The target is a GDSL esterase/lipase 2-like protein from fabids, possibly a single domain of it.

Target sequence: MNGGRKFGFLGLWNSGCLPASRAHSEDGSCLEEASFLTKLHNKQLSLVLQKLEKQLQGFKYSYTNSYDFITHMTHNPSKYGFKEGKMACCGSGAYRGINSCGGKRGIDNYELCENPNEYVFIDYLHLSERANQFFAHQMWSGNLSVTWPHNLRTLFAVL

Starting nanobody, numbered sequentially along the chain: QVQLVESGGGLVQAGGSLRLSCAASGRTSSIYVMGWFRQAQGKEREFVATIYRIGGITYYTNSVKGRFTISRDDATNTVYLQMNSLKPEDTAIYYCAASSRPLLLLFFLDEEYDYWGQGTQVTVSS

Structure prediction before any mutation:
Amino acid sequence: MNGGRKFGFLGLWNSGCLPASRAHSEDGSCLEEASFLTKLHNKQLSLVLQKLEKQLQGFKYSYTNSYDFITHMTHNPSKYGFKEGKMACCGSGAYRGINSCGGKRGIDNYELCENPNEYVFIDYLHLSERANQFFAHQMWSGNLSVTWPHNLRTLFAVL
Amino acid sequence: QVQLVESGGGLVQAGGSLRLSCAASGRTSSIYVMGWFRQAQGKEREFVATIYRIGGITYYTNSVKGRFTISRDDATNTVYLQMNSLKPEDTAIYYCAASSRPLLLLFFLDEEYDYWGQGTQVTVSS
Repeated sequence: MNGGRKFGFLGLWNSGCLPASRAHSEDGSCLEEASFLTKLHNKQLSLVLQKLEKQLQGFKYSYTNSYDFITHMTHNPSKYGFKEGKMACCGSGAYRGINSCGGKRGIDNYELCENPNEYVFIDYLHLSERANQFFAHQMWSGNLSVTWPHNLRTLFAVL
Repeated sequence: QVQLVESGGGLVQAGGSLRLSCAASGRTSSIYVMGWFRQAQGKEREFVATIYRIGGITYYTNSVKGRFTISRDDATNTVYLQMNSLKPEDTAIYYCAASSRPLLLLFFLDEEYDYWGQGTQVTVSS
């Protein structure tokens, strides 16, 4: 049994474009500072994985470029059947980005959208279930522009 | 298991300066990010500045850029906030905060910080 040698890795998505980050931004644009930190993390993770692949016999992995995929989804929501790529379905304040539903930190009032399936984000920090489904399909069977050097299907079935 | 103790608060006239210190003790080898938040009377606690151990990267809220400088002494696990050109709007309780995450992505959210000090009052008079 060769358990534990095949690993799936996710890059972090563009945290600067989360509703929480837009609410923190002066003009509601993606917060460049948070996006920079995310890119730095993803670059270092990618380099480490490439090094491990060369140094460790039998190490195999799938890396999904969550950053670019989710960024494209938030900037082009209609291409994925969403109506809203910036604002959360539930929360308070600008972009519903101050908190989640359920009143954390003493905040009991929140707005809730009518149809969560029209939103990329369910709350200030999280993708909607439908957005997660799109993302999961990319991890499983995405091409080399999104998932490399193997998607999860290839990693599990071939290697 | 990390304790944070702030010092250096007090009363100062507008245009003046103060230097806040935050000494970390306990299992400090796991602290990678430290920062400052402030809370004015009747307002939500807000982000002021943060400094990362790796690379010395710093971030500031816009209202303090150019006036405040965060710095860190890794040997003593102490973070400083040099506050220049103080304004009455800077009046608040200043809290030191720390995170054990090597990279804190949402540095402006106070729920992302694991450890907090008790706060030190800064009062800027006109």

All structures and outcomes are computed rather than measured, so each statement about binding is a prediction from a modeled interface.

Step 1 changes L to P at position 109 in CDR3. With this replacement in place, predicted binding falls sharply. The leucine only grazes target L125, yet the variant cannot be placed reliably on the target. Proline restricts the backbone and may distort the loop. The starting design remains the reference.

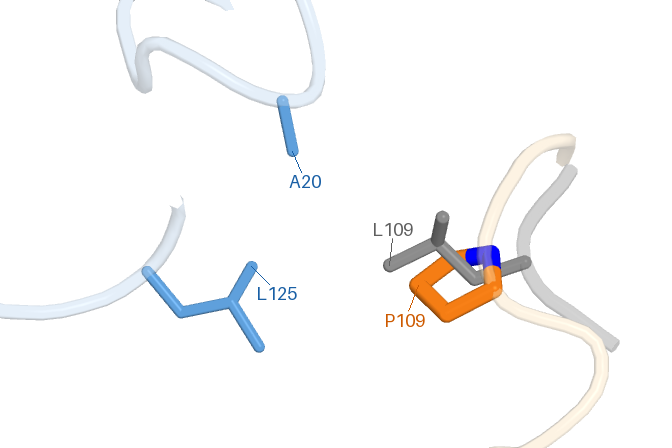
L to P at position 109, overlaid on the reference pose near target A20 and L125, with the old side chain gray, the new one orange and target residues blue. These views use one predicted model apiece and draw its polar contacts as dashes; the text counts only contacts that most of the models share.

Step 2 changes I to L at position 57 in CDR2. This variant is predicted to bind better and becomes the reference. Isoleucine has no lasting target contact, whereas leucine brushes target F36 and L37. Moving the branch away from the backbone probably helps the side chain reach this hydrophobic helical surface.

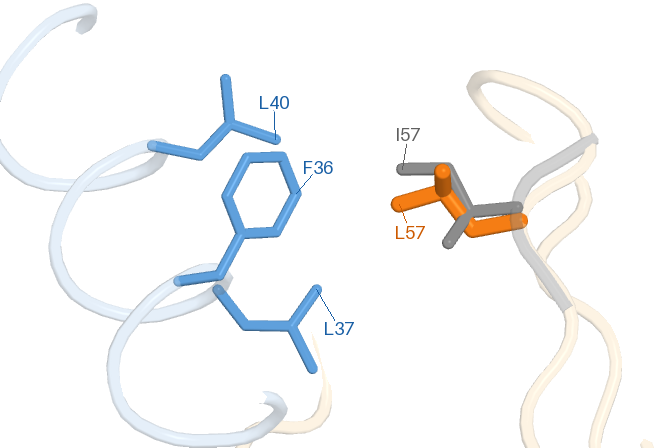
I to L at position 57, with target F36, L37 and L40.

Step 3 changes Y to F at position 52 and R to G at 53 in CDR2, with S to R at 100 and L to S at 105 in CDR3. The set is a predicted loss for binding and is dropped. Binder F52 still rests against target L37, and positions 53 and 100 stay out of contact. Binder S105 hydrogen-bonds to target S15 and meets A34, but gives up leucine's hydrophobic contacts with L12 and L37. The nanobody's L103 and L106 gain packing, while its framework loses the N62 hydrogen bond to target E26 and the K65 salt bridge to target E33. The lost contacts plausibly outweigh the new ones.

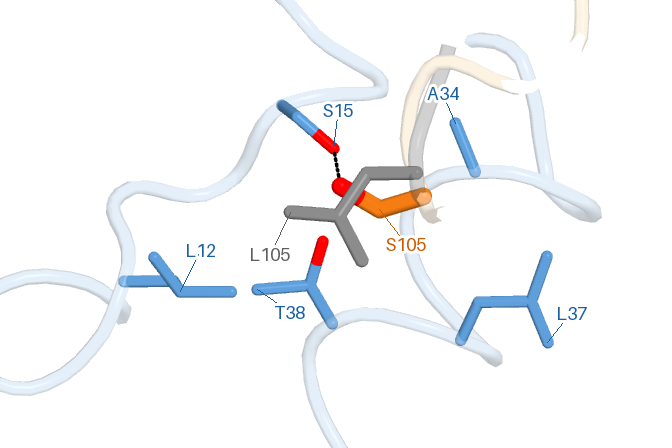
L to S at position 105, with target L12, S15, A34, L37 and T38.

Step 4 changes Y to M at position 59 in CDR2, with F to Y at 107 and F to L at 108 in CDR3. With these in place, predicted binding falls, and the reference stands. Methionine keeps target L37 but loses E33, and the new tyrosine trades both for A34. The phenylalanine at 108 spans target A20, S21, H24 and L31, of which leucine retains only H24. Binder L105 gains a backbone hydrogen bond to target S15, but contacts from binder N62, L105 and L106 disappear. Reduced aromatic packing is a likely cause, though no single replacement is isolated.

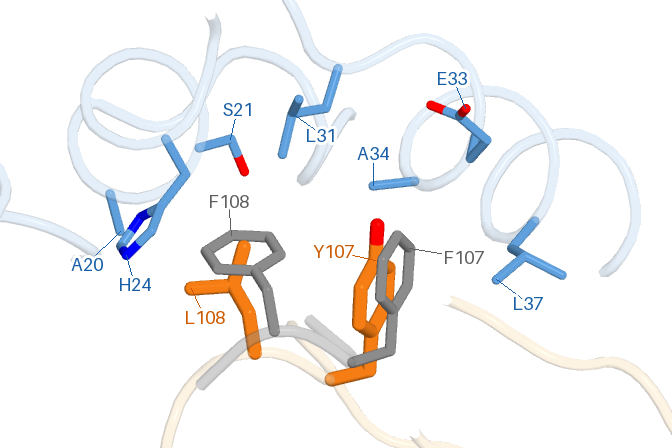
F to L at position 108 and F to Y at 107, with target A20, S21, H24, L31, E33, A34 and L37.

Step 5 changes S to R at position 100, L to Y at 103 and L to V at 105, all in CDR3. The variant is expected to bind better, and all three carry into the new reference. Binder R100 makes no stable contact. At 103, leucine meets only target H41, while the larger tyrosine also reaches L40 and Q44. Valine at 105 exchanges target L12 and S15 for A34 and T38 and, unlike serine, keeps L37. Broader coverage of this helix may explain the shared gain.

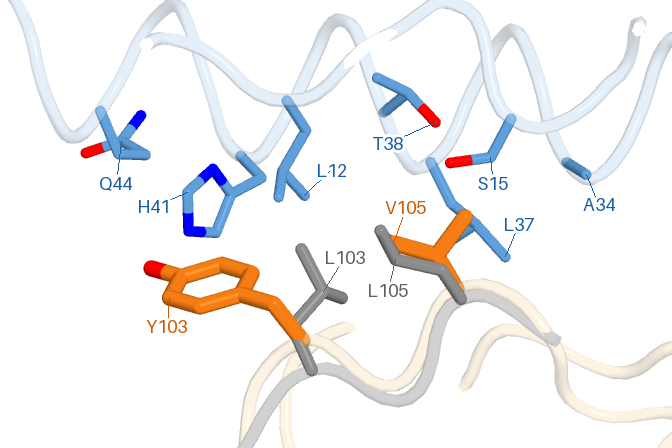
L to V at position 105 and L to Y at 103, with target L12, S15, A34, L37, T38, H41 and Q44.

Step 6 changes Y to K at position 59, Y to R at 103, F to L at 108 and E to G at 111. The combination is a large predicted loss, with no dependable binding geometry, and is discarded. It removes aromatic rings that lie against target E33 and L37, L40 to Q44, and the patch around H24. Glycine also cannot reproduce the salt bridge from binder E111 to target K104, or its hydrogen bond to Y124. Any of these losses could contribute.

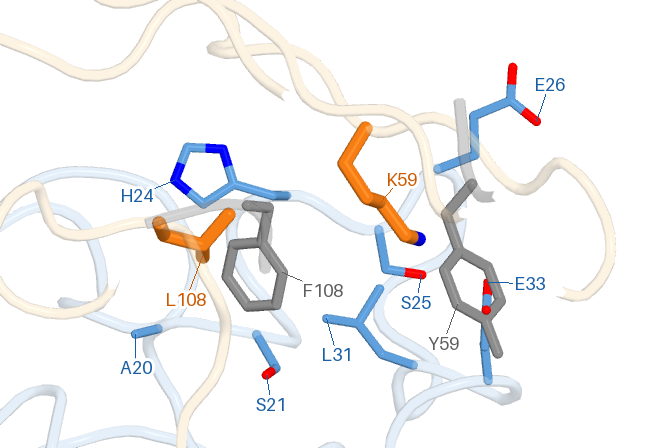
F to L at position 108 and Y to K at 59, with target A20, S21, H24, E26, L31 and E33.

Step 7 changes Y to V at position 52. With valine in place, modeled binding falls, so tyrosine stays. The ring packs against target L37, which the shorter side chain does not steadily reach in this setting. Binder V105 also loses target A34, and binder E111 its bond to target Y124. A new hydrogen bond from binder N62 to the backbone of target H24 apparently does not compensate.

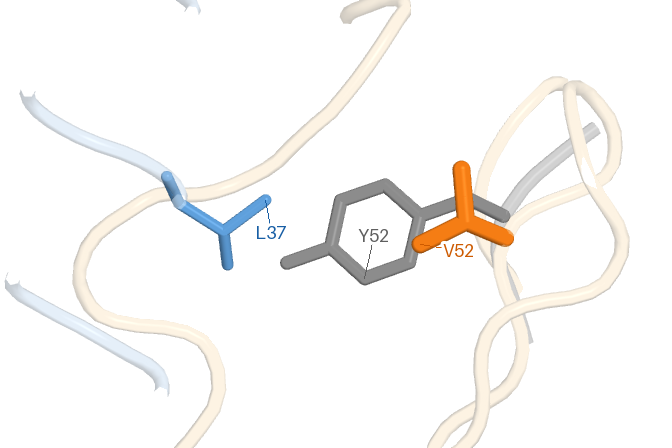
Y to V at position 52, with target L37.

Step 8 changes R to K at position 53 and I to V at 54 in CDR2, with P to R at 102 and L to N at 104 in CDR3. This variant is predicted to bind better and takes over as the reference. Positions 53, 54 and 102 have no persistent target contact before or after, and 104 only skims target L37 in either form. Elsewhere, binder L57 settles against target F36, and binder V105 gains target S15 while losing A34. Direct contacts do not explain the gain, which may reflect a shift in loop shape.

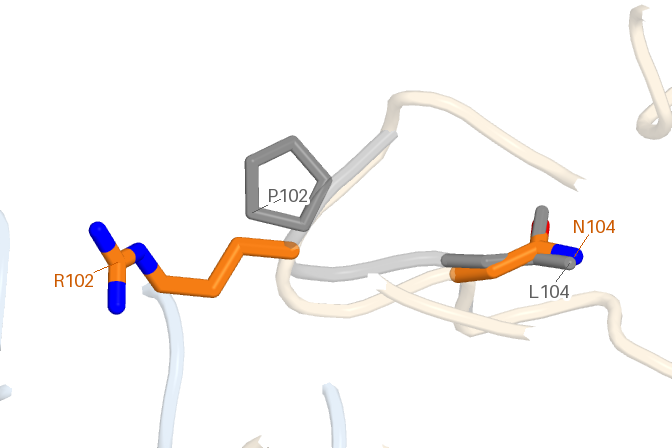
L to N at position 104 and P to R at 102, with no target residue close enough to be drawn.

Step 9 changes Y to S at position 59, F to Y at 108, L to Y at 109 and D to S at 110. The set is a severe predicted loss, leaves the placement uncertain and is not kept. In the reference, binder L109 packs against target L125 and binder D110 pairs with target K104. The serines remove that negative charge and the ring over target E33 and L37, while the tyrosines add bulk and hydroxyl groups that may fit poorly.

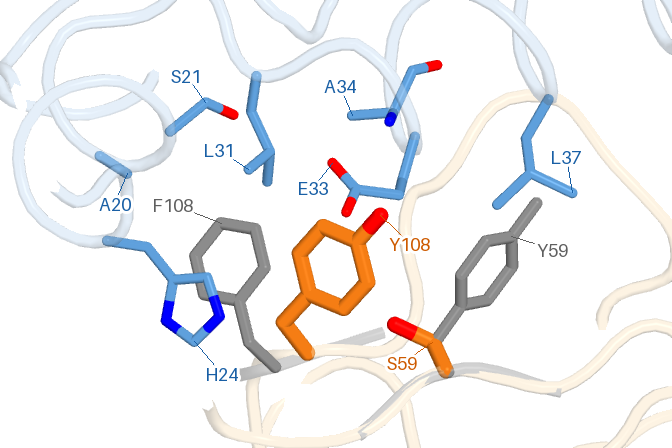
F to Y at position 108 and Y to S at 59, overlaid on the reference pose near target A20, S21, H24, L31, E33 and L37.

Step 10 changes L to P at position 57. With proline in place, predicted binding falls steeply, and leucine is retained. The contact with target F36 vanishes, as do those from binder N62 to target E26 and binder V105 to target T38, although binder Y103 reaches target Q44. Proline probably both lacks leucine's reach and perturbs the CDR2 backbone.

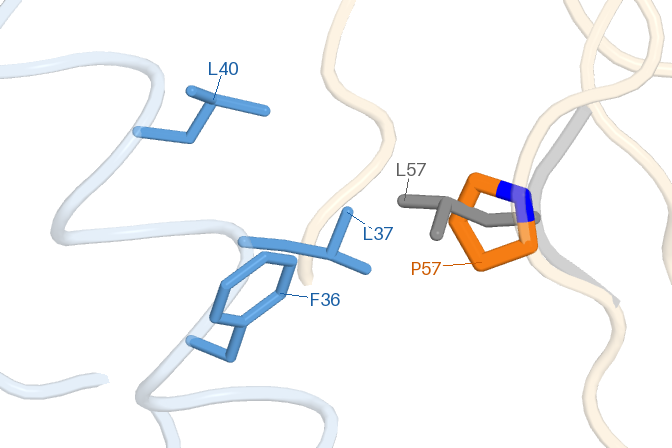
L to P at position 57, with target F36, L37 and L40.

Step 11 changes Y to F at position 103. The variant is expected to bind worse and is dropped. Both rings lie against target L40 and H41, so the contacts do not account for the difference. The hydroxyl is the only chemical change and may suit the polar surroundings of target H41 and Q44, although no hydrogen bond is identified.

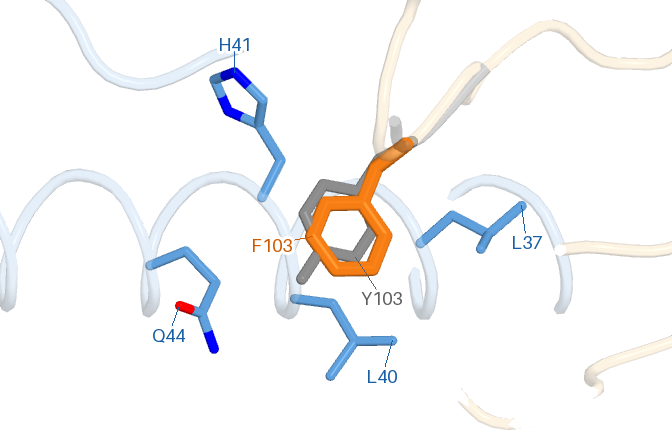
Y to F at position 103, with target L37, L40, H41 and Q44.

Step 12 changes Y to H at position 32 in CDR1, with Y to V at 52 and G to V at 55 in CDR2. The set is roughly binding-neutral in the prediction, and the reference is unchanged. Position 32 stays out of contact. Valine at 52 does reach target L37 here, and valine at 55 adds hydrophobic packing against target F36 and L40 where glycine has none. Binder L57 gains target E33 and L37. Binder Y59 loses target L37 but hydrogen-bonds to the H24 backbone, and binder N62 loses its bond to target E26. Gains and losses appear to cancel.

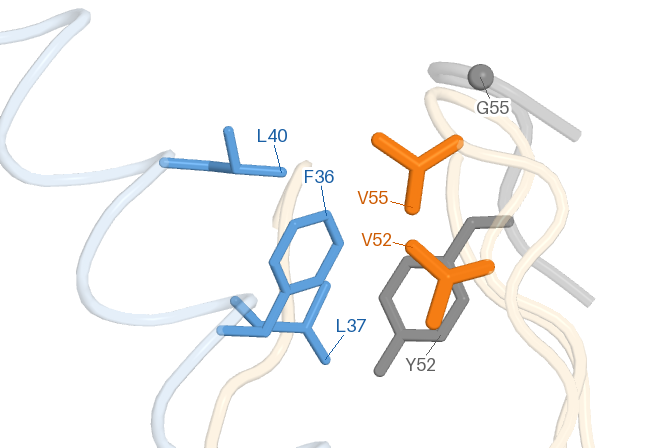
G to V at position 55 and Y to V at 52, with target F36, L37 and L40.

Step 13 changes Y to V at position 52, G to V at 55 and, in CDR3, R to S at 101. With these in place, predicted binding stays about level, and the reference holds. Neither residue at 101 engages the target, and the contacts shift just as in step 12. Since valine alone at 52 is a predicted loss in an earlier reference, the packing of binder V55 may offset the missing ring.

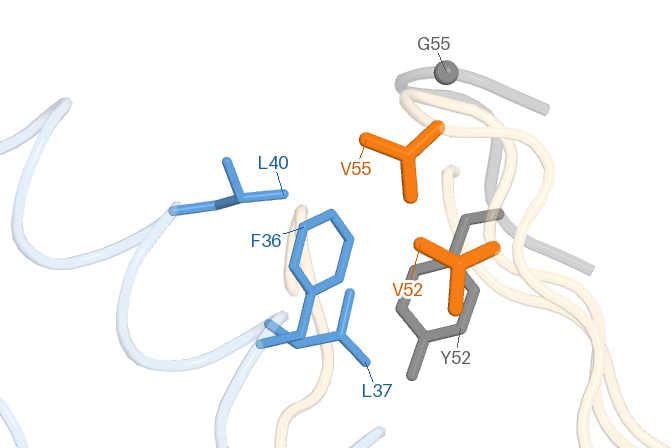
G to V at position 55 and Y to V at 52 in the step 13 variant, with target F36, L37 and L40.

Step 14 changes Y to W at position 59, F to Y at 108, L to W at 109 and E to H at 111. This variant is predicted to bind far worse, has no well-defined placement and is set aside. The larger rings may crowd the surfaces at target E33, L37, H24 and L125. Histidine also lacks the negative charge with which binder E111 engages target K104. These effects cannot be separated.

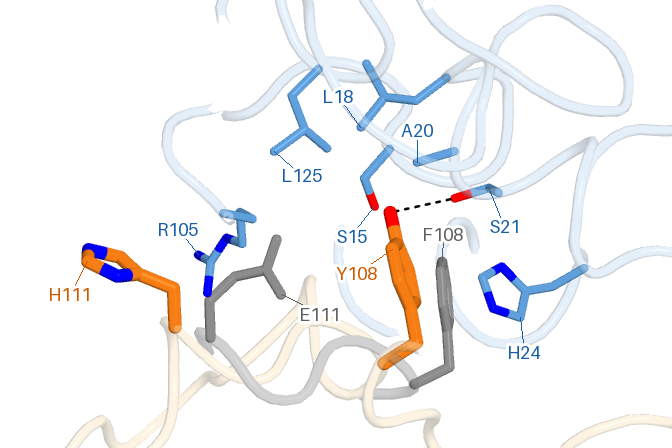
F to Y at position 108 and E to H at 111, with target L18, A20, S21, H24 and L125.

Step 15 changes V to F at position 105, F to I at 107 and F to S at 108. The combination is a major predicted loss, yields no trustworthy complex and is not carried forward. Phenylalanine may be too large for valine's place among target L12, S15, L37 and T38. Isoleucine removes the ring against target E33 and L37, and serine is probably too small and polar to cover the patch from A20 to L31.

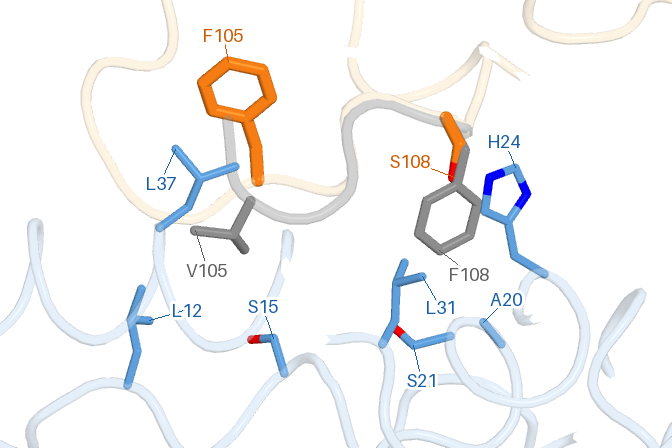
V to F at position 105 and F to S at 108, overlaid on the reference pose near target L12, S15, A20, S21, H24, L31 and L37.

The best design is the step 8 variant, which combines the replacements from steps 2, 5 and 8. It has a confidently modeled interface and is predicted to bind far better than the starting nanobody.

Final sequence: QVQLVESGGGLVQAGGSLRLSCAASGRTSSIYVMGWFRQAQGKEREFVATIYKVGGLTYYTNSVKGRFTISRDDATNTVYLQMNSLKPEDTAIYYCAASRRRYNVLFFLDEEYDYWGQGTQVTVSS

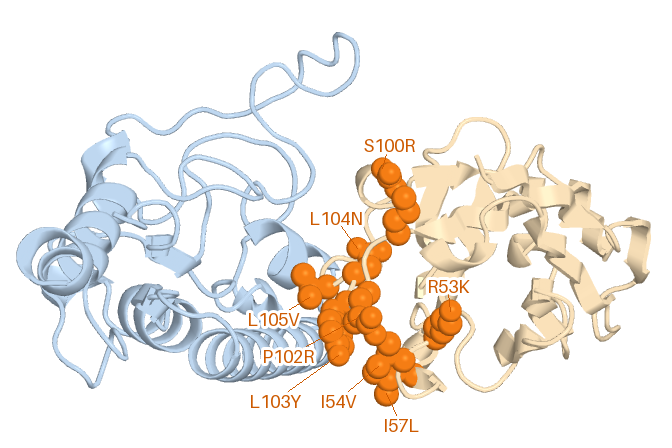
The final complex, with the target pale blue, the binder pale orange and side chains that differ from the start as orange spheres.

Against this target, the predictions favor hydrophobic and aromatic coverage of the helix from E33 to Q44, centered on L37. Binder Y52, Y59, V105 and F107 all meet that leucine, with a compact nonpolar side chain suiting 105. Single replacements support leucine at binder position 57, against target F36, and tyrosine over phenylalanine at 103, against target L40 and H41.

Beyond that helix, the favored design places F108 on target A20, S21, H24 and L31, with L106 and L109 on target L18 and L125. Its acidic D110 and E111 pair with target K104, while E111 and framework N62 hydrogen-bond to target Y124 and E26, respectively.

The predictions argue against proline at binder positions 57 and 109, and against shrinking Y52 without added packing nearby. Every variant that alters binder Y59 or F108, or removes the charge at 110 or 111, also fares worse, though these replacements always come in combination and their individual costs remain unknown.